# Side-chain substitutions in a minibinder against BH3024

The target was the BH3024 protein of *Halalkalibacterium halodurans*.

Target sequence: MQPFRVTLVEDEPSHATLIQYHLNQLGAEVTVHPSGSAFFQHRSQLSTCDLLIVSDQLVDLSIFSLLDIVKEQTKQPSVLILTTGRHELIESSEHNLSYLQKPFAISELRAAIDYHKPSMGVTMNV

Starting minibinder sequence: NEENFDENGTEKEFLAVLSRLIRRLYKAAKLPKKTKAVKKFAKKTMKTVKKVAKKMAKFSKEAAGVLKKLAEKFLKKIMKAN

Predicted starting complex, target first:
Amino acid sequence: MQPFRVTLVEDEPSHATLIQYHLNQLGAEVTVHPSGSAFFQHRSQLSTCDLLIVSDQLVDLSIFSLLDIVKEQTKQPSVLILTTGRHELIESSEHNLSYLQKPFAISELRAAIDYHKPSMGVTMNV
Amino acid sequence: NEENFDENGTEKEFLAVLSRLIRRLYKAAKLPKKTKAVKKFAKKTMKTVKKVAKKMAKFSKEAAGVLKKLAEKFLKKIMKAN
Repeated sequence: MQPFRVTLVEDEPSHATLIQYHLNQLGAEVTVHPSGSAFFQHRSQLSTCDLLIVSDQLVDLSIFSLLDIVKEQTKQPSVLILTTGRHELIESSEHNLSYLQKPFAISELRAAIDYHKPSMGVTMNV
Repeated sequence: NEENFDENGTEKEFLAVLSRLIRRLYKAAKLPKKTKAVKKFAKKTMKTVKKVAKKMAKFSKEAAGVLKKLAEKFLKKIMKAN
């Protein structure tokens, strides 16, 4: 069984910890970057990433610059943007991009992750 | 202000309050000096975290527990620093 590989980029420790906890409960392999600079230094790891969860409020990297880095990868993950403000339109015609508004309920977090997660791949075959 | 939160608030409101309180502990844990005033502030902040986590637990016991443990981790760093 191939793991669901998630990269989380979030510099706010409560959201980082809560999201990592739920991803671990779902059996995901989680890499956490606590800053935009840490994400940049390890950006080659996106080639093995299924879902990239990113804050649009990172102190040291704009969401636009972060998404440009993603576009430079030959293999691109699905992207879930954690947002606190108005959605300036990042062109939503890209099929692999979605948003979760902060603050969020835990059920909303689970739904956002499930949208990008393949069926568990274990018991859903009939 | 956090002590004046709506006791009957929503899950989102309690999560927002917890996040702000934990950020205060996080910032205090990063200070170069942990003075007596910083330690006193951190203990008071942790008391409020416990109150809000109790309310959050009505919606998700797991989320409240995870965030309470994170706050305790930062408090421990503050209290053991020179």

Every gain, loss and neutral effect described here, like every structure, was a computational estimate rather than a measurement.

## 1. L15->W/L70->E

The binder substitutions L15->W/L70->E left predicted binding far weaker than that of the starting design, which remained the reference. Binder L15, in helix 1, had rested against target L18 and F104, and binder L70, in helix 3, against target P13 and T17. The variant could not be placed reliably on the target. Tryptophan may have been too bulky, or glutamate too costly to bury, but their effects could not be separated.

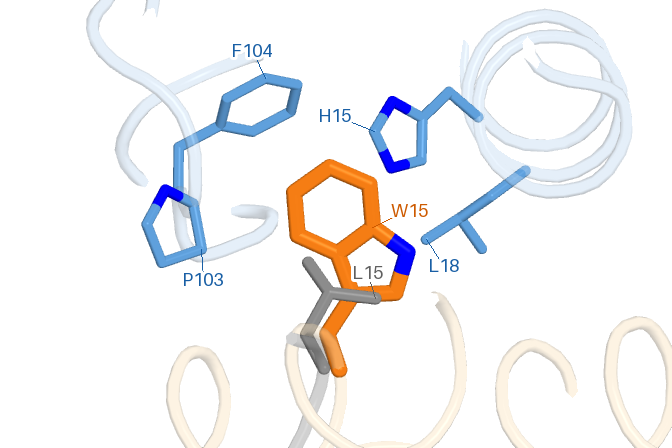
L15->W beside target H15, L18, P103 and F104, with the old side chain in gray, the new one in orange and target residues in blue. Only one of the repeated predictions is pictured each time, with dashes for its possible hydrogen bonds; the description keeps to bonds found in a majority of the models.

## 2. Y26->M

Y26->M came out behind in the prediction and was discarded. Both side chains touched target P13 from helix 1, so no lost contact accounted for the decline. Aromatic rings often stack well on proline, and a flexible methionine probably offered a poorer surface.

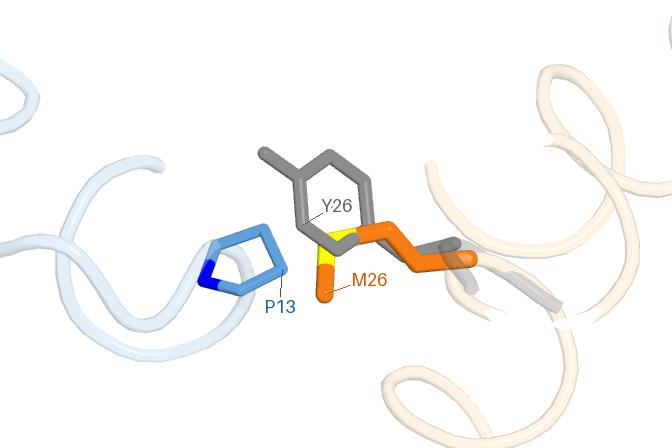
Y26->M beside target P13.

## 3. L15->F/M56->L

With L15->F/M56->L, predicted binding was improved, and this variant became the reference. Binder F15 kept the leucine's contacts with target L18 and F104 and also reached target H15, plausibly because its broad ring suited this partly aromatic patch. Binder position 56, in helix 2, made no lasting target contact before or after. The contacts pointed to F15, although neither substitution was made alone.

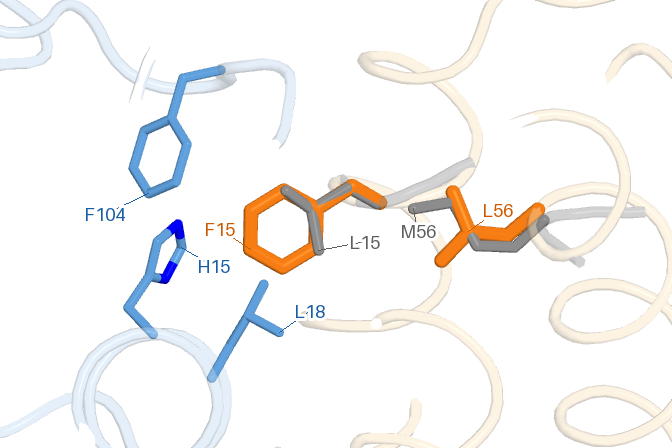
L15->F/M56->L, shown with target H15, L18 and F104.

## 4. L31->K

L31->K left predicted binding essentially unchanged and was not kept. Neither residue engaged the target steadily from this binder loop, which probably explained why a charge was tolerated there.

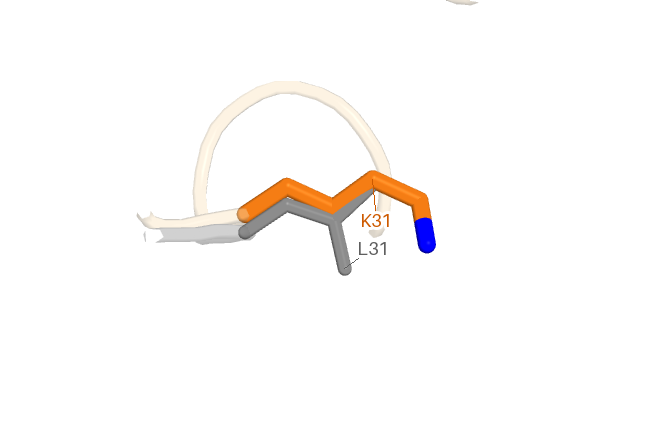
L31->K, with no target residue near enough to be drawn.

## 5. S60->Y/L70->Y

The pair S60->Y/L70->Y was greatly inferior by the score and was rejected. Binder S60, in a loop, had only grazed target I106, while binder L70 had lain against target P13 and T17. No dependable model of the new complex emerged, and either tyrosine could have crowded the interface. As in trial 1, a large loss accompanied replacement of L70, but a second substitution again obscured the cause.

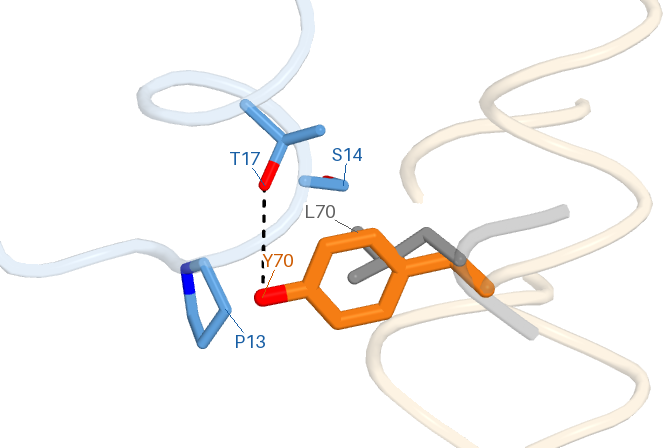
L70->Y beside target P13, S14 and T17.

## 6. F15->I

F15->I came out about level with the reference, so phenylalanine stayed. The isoleucine retained target L18 and exchanged target H15 and F104 for I106. In this background, a different arrangement of hydrophobic contacts apparently compensated for the missing ring.

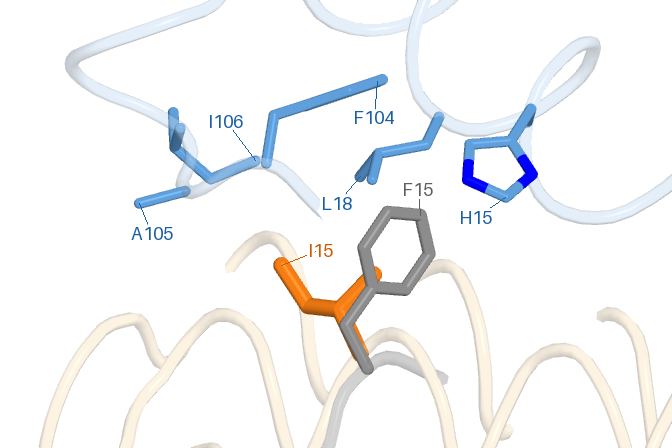
F15->I among target H15, L18, F104, A105 and I106.

## 7. K12->M

K12->M was expected to reduce affinity and was not adopted. Binder K12, in helix 1, had stretched along target P103, F104 and A105 and formed a salt bridge with target E108. Methionine preserved the contacts with F104 and A105 but lost P13-independent packing on P103 along with the charge pair. A new salt bridge between binder R23 and target E12 apparently did not make up the loss.

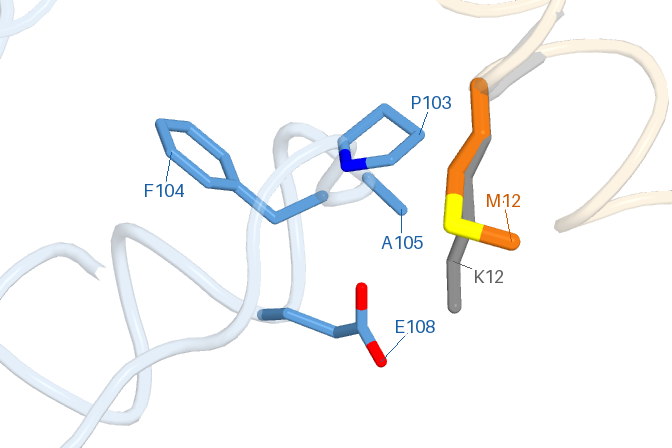
K12->M beside target P103, F104, A105 and E108.

## 8. E11->M/V66->Y

After E11->M/V66->Y, predicted binding was sharply reduced, and the reference stood. Binder E11 had touched target A105 and hydrogen-bonded to the backbone of target I106, while binder V66 had met target Y21. The variant's position on the target was uncertain. Methionine would be a poor replacement for the carboxylate in that hydrogen bond, and tyrosine may have overfilled the valine's space; either or both could have been responsible.

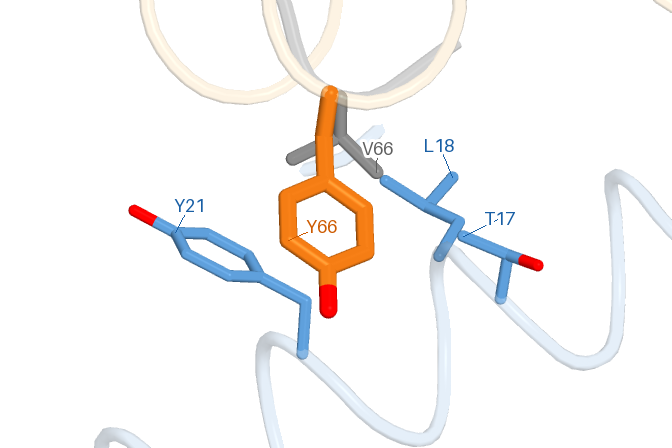
V66->Y beside target T17, L18 and Y21.

## 9. L67->D

L67->D fell far behind in the prediction and was dropped. Binder L67, in helix 3, had been in contact with target S14, whereas the variant had no well-defined binding mode. Although serine is polar, the site appeared to need a nonpolar side chain. Aspartate is costly to remove from water and is a poor helix former, so it may have disturbed both the interface and the binder's fold.

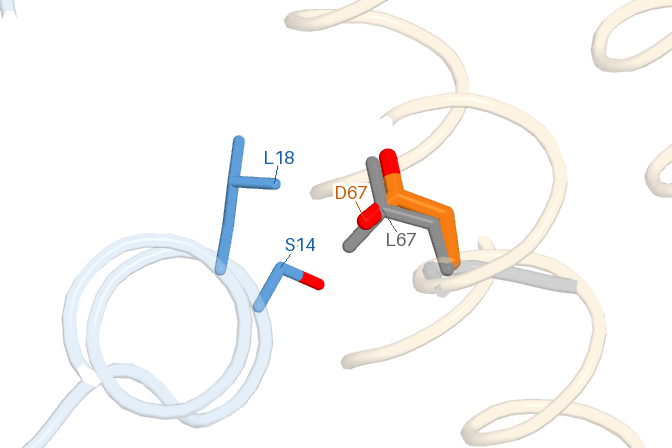
L67->D near target S14 and L18, with the variant superimposed on the pose of the reference.

## 10. K12->H

Predicted binding was weaker with K12->H, and lysine was retained. Histidine still contacted target P103, F104 and A105, and it touched and hydrogen-bonded to target E108; binder E11 also gained packing against target I106. The salt bridge was gone, however, suggesting that a hydrogen bond from a mostly neutral ring could not replace a full positive charge.

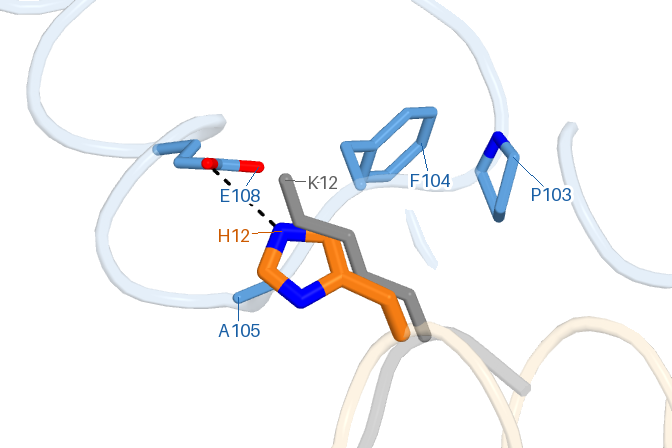
K12->H beside target P103, F104, A105 and E108.

## 11. K12->L

K12->L was inferior to the reference by the score and was set aside. Leucine maintained contact with target P103, F104 and A105 but could not pair with target E108, and binder R23 again bridged to target E12. Methionine, histidine and leucine all lacked the E108 salt bridge, making its loss the likeliest common explanation.

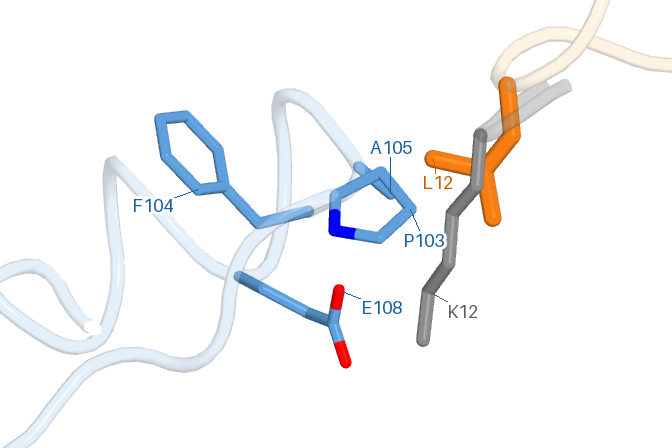
K12->L beside target P103, F104, A105 and E108.

## 12. F15->M

F15->M had little effect on predicted binding and was not carried forward. Methionine lay against target L18 and F104 without reaching target H15. Together with trial 6, this suggested that the H15 contact was dispensable in this background, a reason for caution in crediting it with the gain in trial 3.

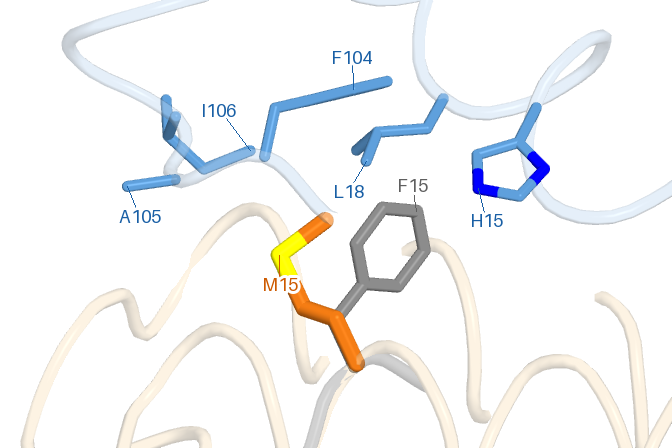
F15->M among target H15, L18, F104, A105 and I106.

## 13. F74->L

F74->L was expected to enhance affinity, and it joined L15->F/M56->L in a new reference. Binder F74, in helix 3, had touched target P13, whereas the leucine had no persistent target contact. The gains appeared on helix 1: binder S19 hydrogen-bonded to target S14, binder I22 settled against the same serine, and binder R23 formed a salt bridge with target E12. The smaller side chain may therefore have acted indirectly, allowing helix 1 to sit more closely. Unlike in trials 7 and 11, the R23 bridge came without sacrificing binder K12.

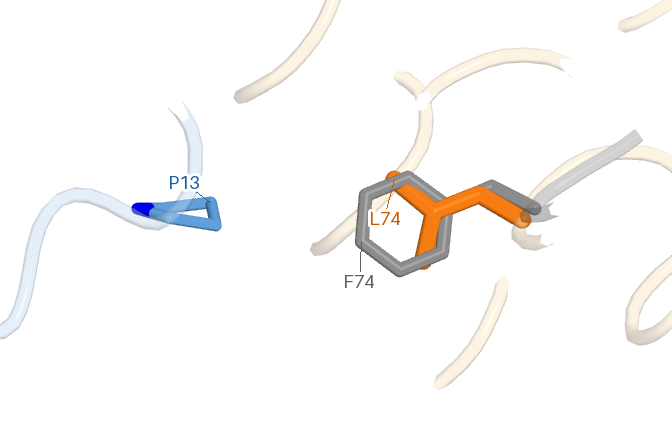
F74->L near target P13.

## 14. F15->I

F15->I, now made in the reference carrying L74, came out behind in the prediction and was discarded. Whereas phenylalanine had engaged target H15, L18 and F104, isoleucine merely brushed target F104 and I106. Binder R23 also lost its salt bridge to target E12, and binder A63 its contact with target L18. The same substitution had been neutral in trial 6, so the adjusted interface seemed to depend more on the ring.

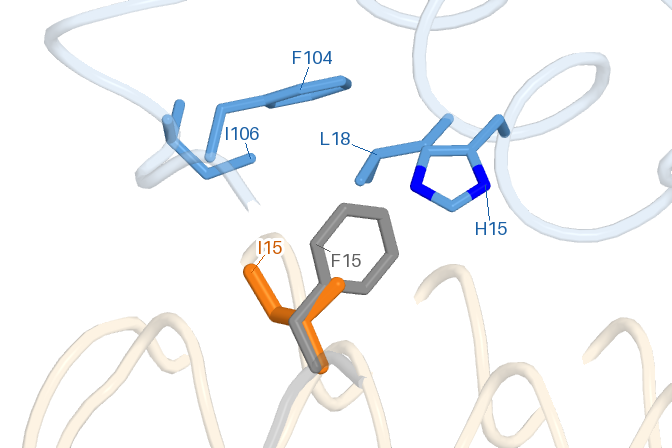
F15->I beside target H15, L18, F104 and I106.

## 15. V66->A

V66->A made predicted binding much weaker, and valine was kept. Binder V66 had nestled among target T17, L18 and Y21, of which alanine reached only Y21. Contact between binder A63 and target L18 disappeared as well. Removing the valine's methyl groups probably left a gap where helix 3 met the target helix.

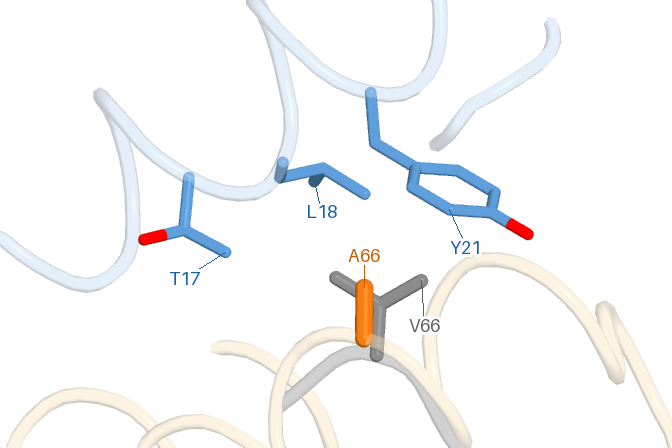
V66->A beside target T17, L18 and Y21.

## 16. S60->N/G65->M

With S60->N/G65->M, predicted binding was reduced, and neither substitution was retained. Binder N60 made firmer contact with target I106 than serine had, while binder position 65 remained without a steady target partner. Binder E62 gained a hydrogen bond to target Y21, but binder V66 lost contact with target T17. Poorer packing at V66 may have outweighed the gains, although the effect could not be assigned to either substitution.

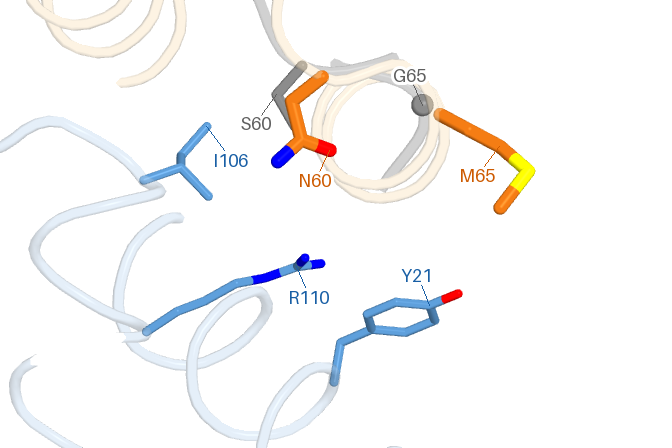
S60->N/G65->M, shown with target Y21, I106 and R110.

## 17. A53->V

A53->V was roughly equivalent by the score, leaving the reference in place. Neither side chain made sustained contact with the target from helix 2, and the binder apparently accommodated the extra bulk without benefit or cost.

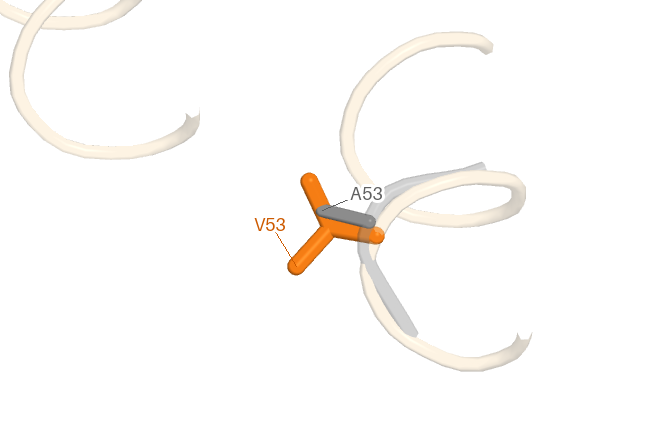
A53->V, with no target residue near enough to be drawn.

## The final design and the preferences of the target

The best design overall was that of trial 13, which carried L15->F/M56->L/F74->L. It was superior to the starting design by the score, and its interface was predicted with confidence.

Final minibinder sequence: NEENFDENGTEKEFFAVLSRLIRRLYKAAKLPKKTKAVKKFAKKTMKTVKKVAKKLAKFSKEAAGVLKKLAEKLLKKIMKAN

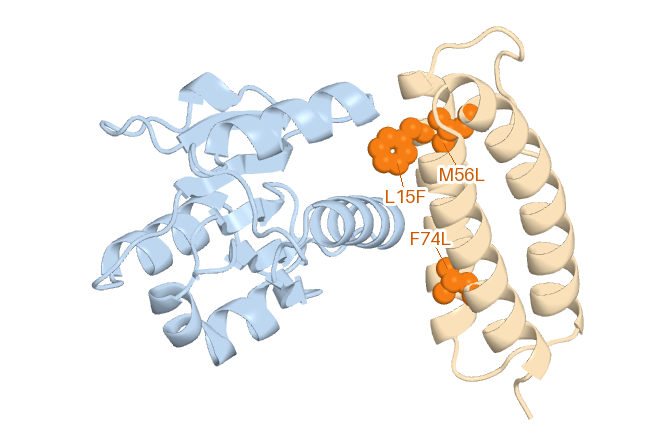
The whole final complex, with the target in pale blue, the binder in pale orange and the side chains changed by L15->F/M56->L/F74->L as orange spheres.

The predictions favored a hydrophobic face formed by binder helices 1 and 3, flanked by charge pairs. On helix 1, they preferred lysine at position 12, opposite target E108, and phenylalanine at position 15, against target H15, L18 and F104. Isoleucine and methionine matched that phenylalanine before F74->L, but isoleucine fell short afterwards. Tyrosine was preferred to methionine at binder position 26, beside target P13. The final model also paired binder E11 with the backbone of target I106, binder S19 with target S14, and binder R23 with target E12, although none of these binder residues was substituted alone.

On helix 3, the predictions favored medium-sized aliphatic side chains: valine at position 66 against target T17, L18 and Y21, leucine at 67 against target S14, and leucine rather than phenylalanine at 74. Leucine at 70, against target P13 and T17, probably belonged in this group, though the evidence came only from paired substitutions.

The changes to avoid in the binder were removing the charge at position 12, shrinking V66 and placing aspartate at 67. Less certainly, the predictions also disfavored tryptophan at 15, tyrosine at 66, and glutamate or tyrosine at 70. The substitutions at 31 and 53, away from the interface, offered no predicted advantage.